# Mutating a minibinder against a surface-adhesin protein E-like domain

The surface covered by this binder consisted of β-strands and a connecting loop beside a helical stretch, with exposed hydrophobic side chains in the middle and charged residues at either end. It belonged to a surface-adhesin protein E-like domain-containing protein from Alphaproteobacteria.

Target sequence: MTNRRTNLMTAVALAAALAAAPAVAEDAAPPSVMEKDGWTLVTASDDTWVYMRPVGAVAGDLRRVWTAYDSEKTLKRDGFSFRSVRSLGEYDCRQKLNRVVDEFYYDGAGLTGRTWRSPMFRATPWAPAEPNSVGAMRMAFACRVLVET

Starting minibinder, 94 residues: MKTIFEQIFEIIEEELGDKDPEVFEELKKELEGAKKLIEKYPEEGETFLKQLKAAVKDLDKSKMTPKKRRIVFKVMFMVALKIFKAMVKEVIEQ

All structures and outcomes here came from a structural model, so they are plausible predictions that no experiment has checked.

The binder initially leaned on its helix 4, from Lys68 by the target's Ser45 and Asp46 to Glu90 by the target's Arg144, with help from the preceding loop. Each round mutated the best design so far, called the reference, and was compared with it. Mutations were carried forward only where stated.

## Round 1: lysine 82 to arginine, methionine 87 to alanine

Arg82 and Ala87, both on helix 4, left predicted affinity about the same. Arginine lay against target Val145 as lysine had, probably because both have a long aliphatic stem. Position 87 only grazed target Arg144 either way.

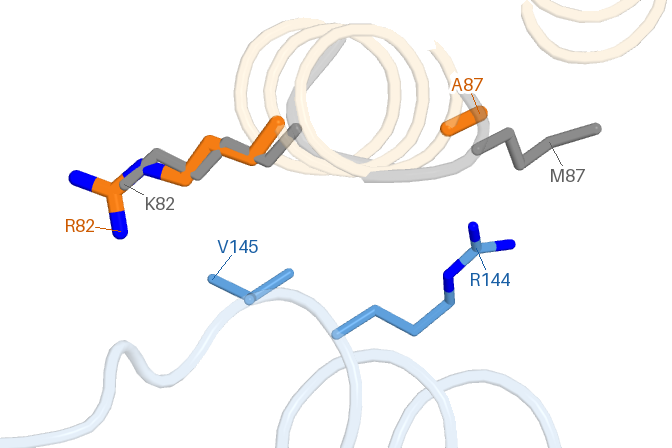
Lysine 82 to arginine and methionine 87 to alanine, with old side chains gray, new ones orange, and target Arg144 and Val145 blue. Dashes in these pictures mark polar contacts in a single prediction; the text counts only contacts that most of the models share.

## Round 2: lysine 68 to histidine

With His68 on helix 4, the design was far less likely to bind, by the model. Lysine had hydrogen-bonded to the backbone of target Ser45 and Asp46, rested on target Trp49 and formed a salt bridge with target Glu72. The variant could not be placed reliably. Histidine, shorter and mostly uncharged, presumably could not reproduce that network.

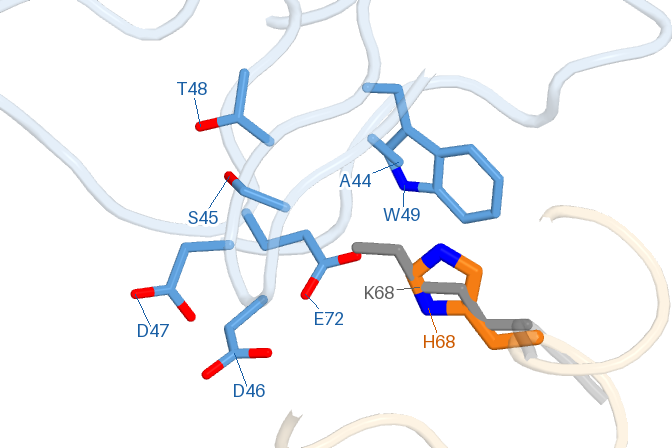
Lysine 68 to histidine, overlaid on the reference pose, with target Ser45, Asp46, Trp49 and Glu72.

## Round 3: isoleucine 83 and alanine 86 to tryptophan

Trp83 and Trp86 on helix 4 had a strongly negative predicted effect. Both rings met target Arg144, which Ala86 had contacted and Ile83 had brushed. Binder Val72 gained contact with target Ala44, but binder Lys82 left target Val145. Two bulky rings may have kept the helix from seating properly.

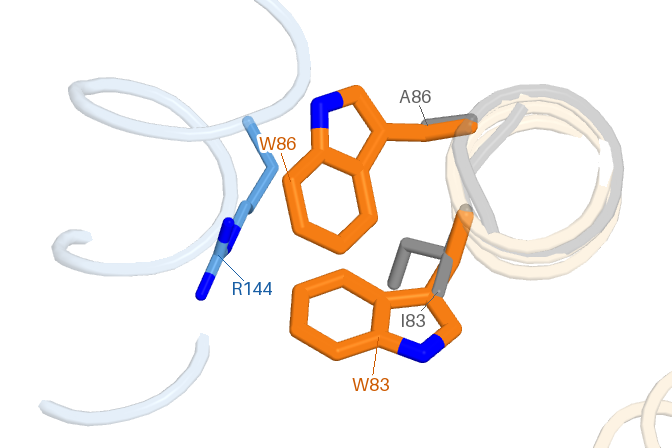
Isoleucine 83 and alanine 86 to tryptophan beside target Arg144, with the old binder overlaid on the new pose.

## Round 4: isoleucine 83 to methionine, glutamate 90 to leucine

With Met83 and Leu90 on helix 4, predicted affinity decreased sharply. Methionine settled onto target Ala140, which isoleucine had hardly reached. However, leucine gave up the salt bridge to target Arg144, and binder Ala86 also lost that arginine. Looser contact there may explain the decrease, though neither mutation was tested alone.

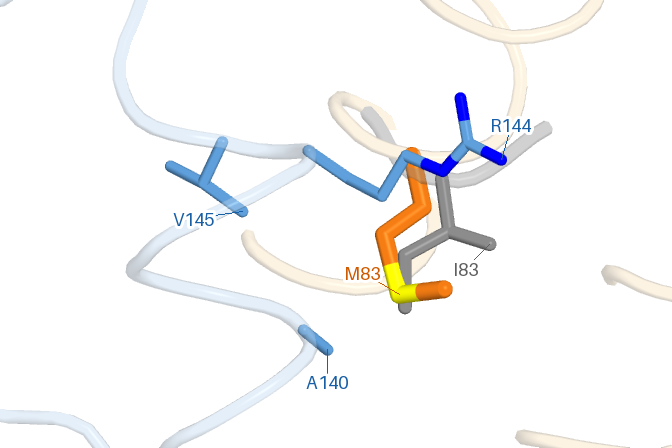
Isoleucine 83 to methionine, with target Ala140, Arg144 and Val145.

## Round 5: isoleucine 71 to arginine, lysine 82 to histidine

The variant with Arg71 and His82 on helix 4 was predicted to bind much more weakly. Arg71 kept target Trp49 and added target Pro31, His82 stayed on target Val145, and binder Ala86 lost target Arg144. These modest differences explained little, although a charge in a nonpolar spot may have been costly.

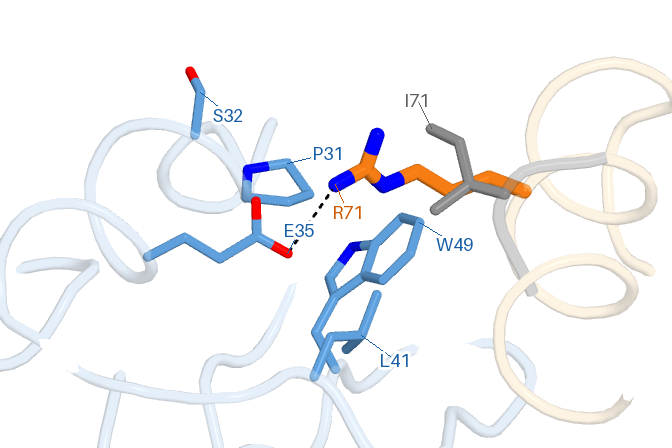
Isoleucine 71 to arginine, with target Pro31, Leu41 and Trp49.

## Round 6: isoleucine 71 to methionine, glutamate 90 to arginine

Met71 and Arg90, toward opposite ends of helix 4, were predicted to be very harmful together. Methionine preserved the contact with target Trp49. Arg90 replaced a salt bridge with a positive charge close to target Arg144, which binder Ala86 no longer touched. Repulsion was a likely contributor.

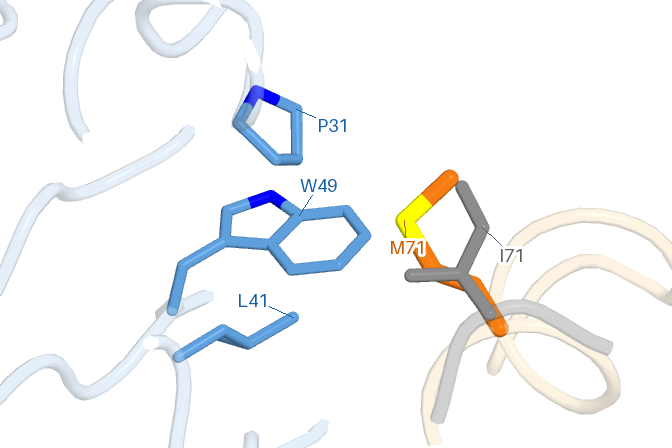
Isoleucine 71 to methionine, with target Pro31, Leu41 and Trp49.

## Round 7: lysine 85 to alanine, methionine 87 to aspartate

With Ala85 and Asp87 on helix 4, predicted affinity increased, and this variant became the reference. Position 85 had no lasting target contact before or after. Aspartate formed a salt bridge with target Arg144, which methionine had only skimmed. That charge pair offered a plausible explanation, but alanine, which favors helices, could also have contributed.

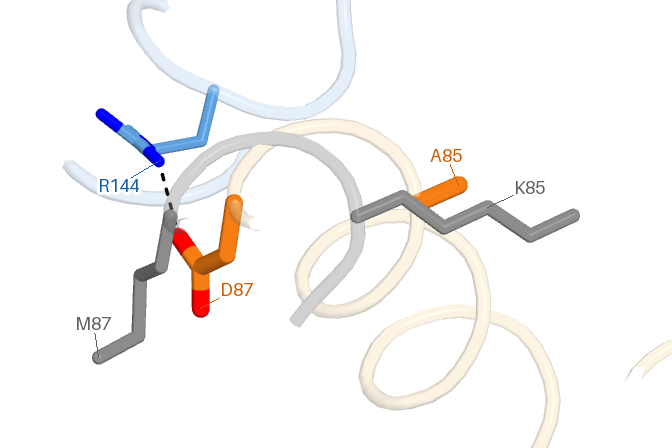
Methionine 87 to aspartate and lysine 85 to alanine, with target Arg144.

## Round 8: valine 75 to alanine

The design with Ala75 on helix 4 was predicted to bind more tightly and became the reference. Valine had touched target Leu41 and Val42, whereas alanine touched only Leu41. The binder shifted, bringing Gln51, Ala54 and Asp58 of its helix 3 onto target Met137, Ser133 and Val134, respectively. The smaller side chain apparently let the binder settle so that a second helix could engage.

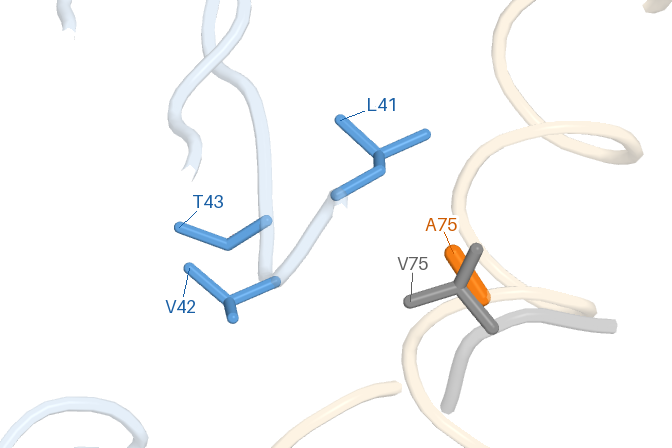
Valine 75 to alanine, with target Leu41, Val42 and Thr43.

## Round 9: lysine 68 to leucine

Leu68 on helix 4 made binding far less likely, by the model, and no dependable pose emerged. Leucine is hydrophobic like the lysine stem that lay on target Trp49, but lacks the amino group that engaged the target's backbone and Glu72. Together with round 2, this suggested a need for both reach and a charged tip.

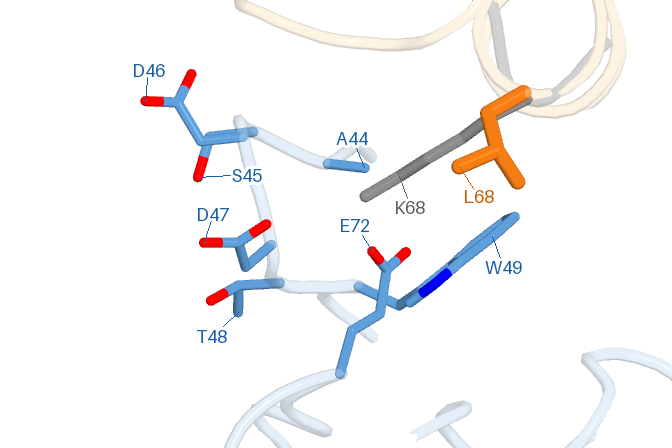
Lysine 68 to leucine, overlaid on the reference pose, with target Ser45, Asp46, Trp49 and Glu72.

## Round 10: alanine 55 and glutamate 90 to arginine

For Arg55 on helix 3 with Arg90 on helix 4, the predicted effect was negative. Position 55 traded a faint contact with target Val134 for one with target Asn132, while Arg90 again put like charges together at target Arg144. The binder moved, bringing its Ile83 against that arginine and losing the helix 3 contacts from round 8. Either mutation could have driven the movement.

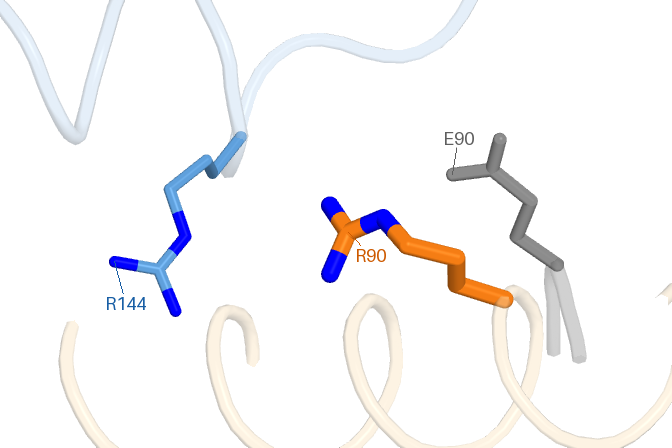
Glutamate 90 to arginine, with target Arg144.

## Round 11: valine 72 to isoleucine

Ile72 on helix 4 was predicted to be harmless, without being helpful. It retained valine's contacts with target Thr43, Ala44 and Trp49 and also reached target Leu41. The strand surface seemed to have room for one more carbon.

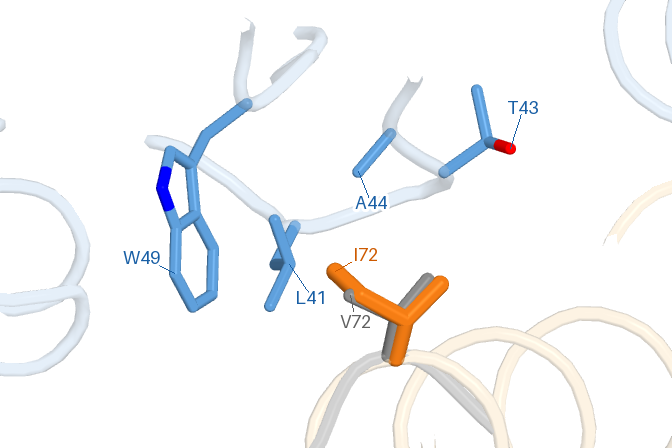
Valine 72 to isoleucine, with target Leu41, Thr43, Ala44 and Trp49.

## Round 12: lysine 50 to arginine

Arg50 on helix 3 left predicted affinity essentially unchanged. Both side chains merely brushed target Asn132, so exchanging one positive residue for another probably altered little at this edge of the interface.

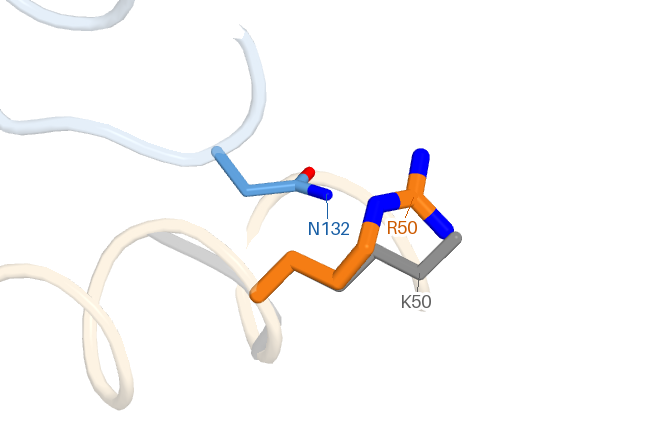
Lysine 50 to arginine, with target Asn132.

## Round 13: methionine 64 to threonine, isoleucine 71 to phenylalanine

With Thr64 in the loop and Phe71 on helix 4, the design was predicted to bind more weakly. Threonine lost methionine's packing against target Ala44 and Ser45. Phenylalanine kept target Trp49 and added target Pro31, but binder Met76 left target Met137. The shorter loop residue, the larger ring or both could have been responsible.

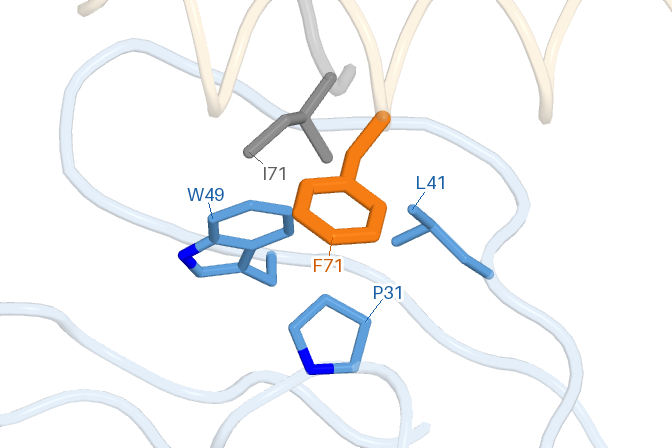
Isoleucine 71 to phenylalanine, with target Pro31, Leu41 and Trp49.

## Round 14: serine 62 to asparagine

Asn62 in the binder's loop had a neutral predicted effect. Serine had made only glancing contact with target Ala44 through Asp46. Asparagine rested on target Ser45 and hydrogen-bonded to the backbone of target Asp46. An exposed hydrogen bond often just replaces one with water, which may be why nothing was gained.

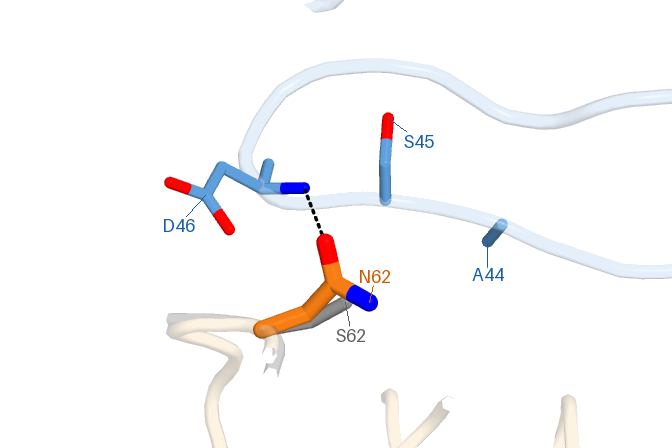
Serine 62 to asparagine, with target Ala44, Ser45 and Asp46.

## Round 15: valine 79 to isoleucine, glutamate 90 to methionine

Ile79 and Met90 on helix 4 were predicted to be harmless as a pair. Position 79 kept target Val42 and Phe141 while exchanging target Met137 for Thr40. Methionine lay against target Arg144 in place of the salt bridge. That bridge therefore seemed replaceable, perhaps through this packing or through compensation by Ile79.

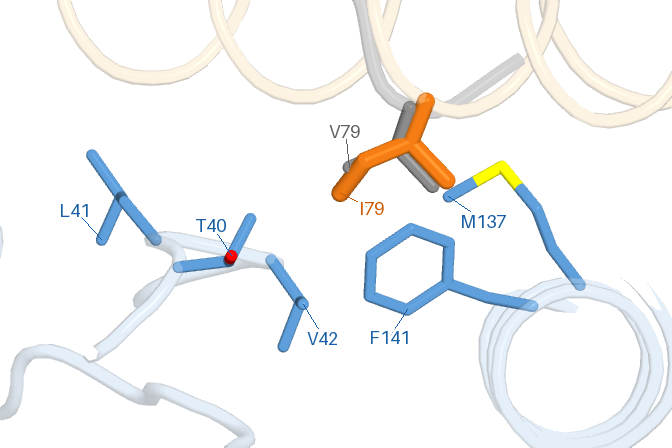
Valine 79 to isoleucine, with target Thr40, Val42, Met137 and Phe141.

## Round 16: aspartate 87 to methionine

Restoring Met87 on helix 4 left the design about as likely to bind, by the model. The salt bridge to target Arg144 disappeared, but methionine packed against the arginine as aspartate had. The charge appeared dispensable in this pose, a reason for caution in crediting round 7 to aspartate alone.

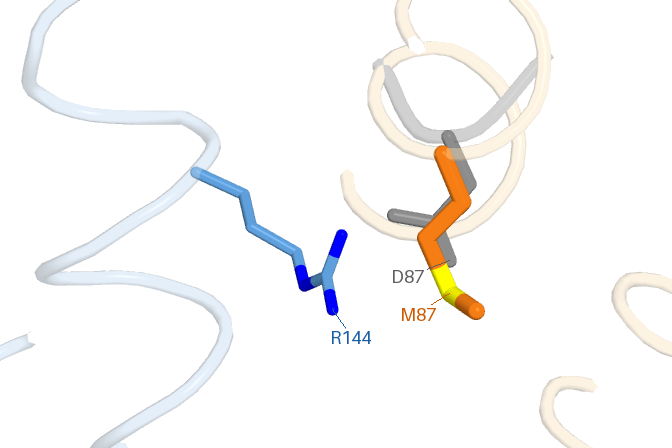
Aspartate 87 to methionine, with target Arg144.

## Round 17: valine 72 to phenylalanine

With Phe72 on helix 4, predicted affinity decreased greatly. The ring kept target Thr43 and Ala44 but lost target Trp49. Binder Ile71 gained target Pro31, while helix 3 lost its contacts with target Ser133, Val134 and Met137. A site that accepted isoleucine was probably too tight for phenylalanine.

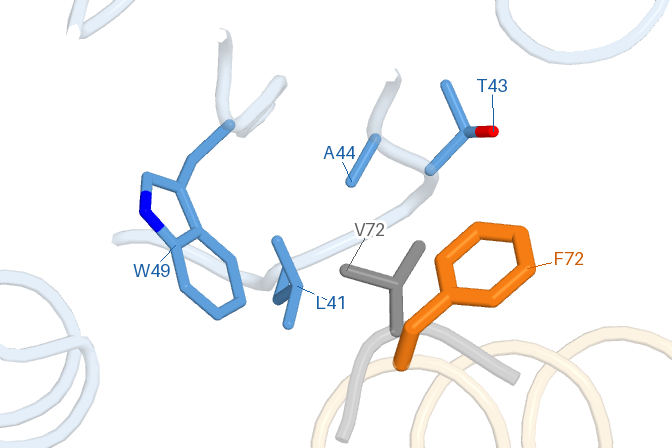
Valine 72 to phenylalanine, with target Leu41, Thr43, Ala44 and Trp49.

## Round 18: lysine 50 to glutamate

Glu50 on helix 3 made no appreciable difference to predicted affinity. Lysine's faint contact with target Asn132 vanished. Since lysine, arginine and glutamate fared alike, charge seemed unimportant here.

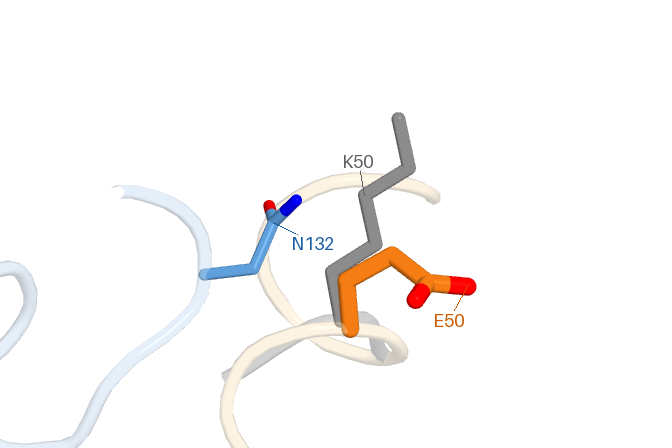
Lysine 50 to glutamate, with target Asn132.

## The final design

The best design was the round 8 variant, carrying valine 75 to alanine, lysine 85 to alanine and methionine 87 to aspartate. It was predicted to bind much more tightly than the start, and its interface was modelled with confidence.

Final sequence: MKTIFEQIFEIIEEELGDKDPEVFEELKKELEGAKKLIEKYPEEGETFLKQLKAAVKDLDKSKMTPKKRRIVFKAMFMVALKIFAADVKEVIEQ

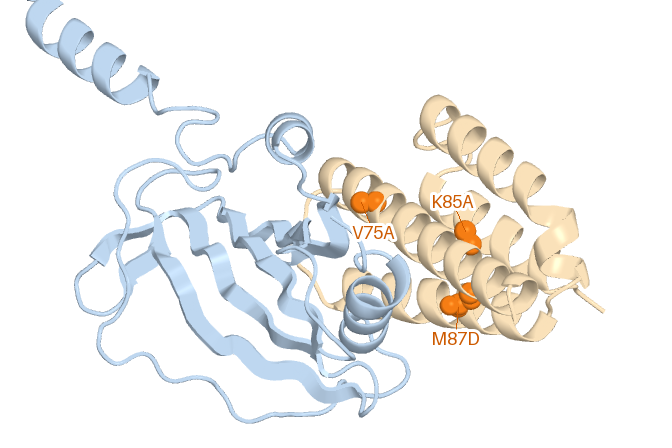
The final complex, with the target pale blue, the binder pale orange, and side chains that differ from the start as orange spheres.

## What this target wants from a binder

The predictions favored a long, positively charged anchor at binder position 68, where lysine engaged the target's loop backbone, Trp49 and Glu72. Binder Lys63 and Met64 supported it with a backbone hydrogen bond and packing.

In the middle, they favored modestly sized hydrophobic side chains. Binder Ile71, Val72 and Ala75 covered the target's strands, while binder Met76, Val79 and Ile83 reached the helical patch around target Met137. Isoleucine also fitted at 72 and, in a double mutant, at 79. A small residue at 75 appeared to let binder Gln51, Ala54 and Asp58 join the interface.

At the far end, binder Lys82 lay on target Val145, and binder Ala86, Asp87 and Glu90 surrounded target Arg144. Acidic residues suited 87 and 90, although variants with methionine at either fared similarly.

The predictions argued against histidine or leucine at binder position 68 and phenylalanine at 72. On the less certain evidence of paired mutations, they also disfavored arginine at 90, tryptophans at 83 and 86, and replacing Ile71 or Met64.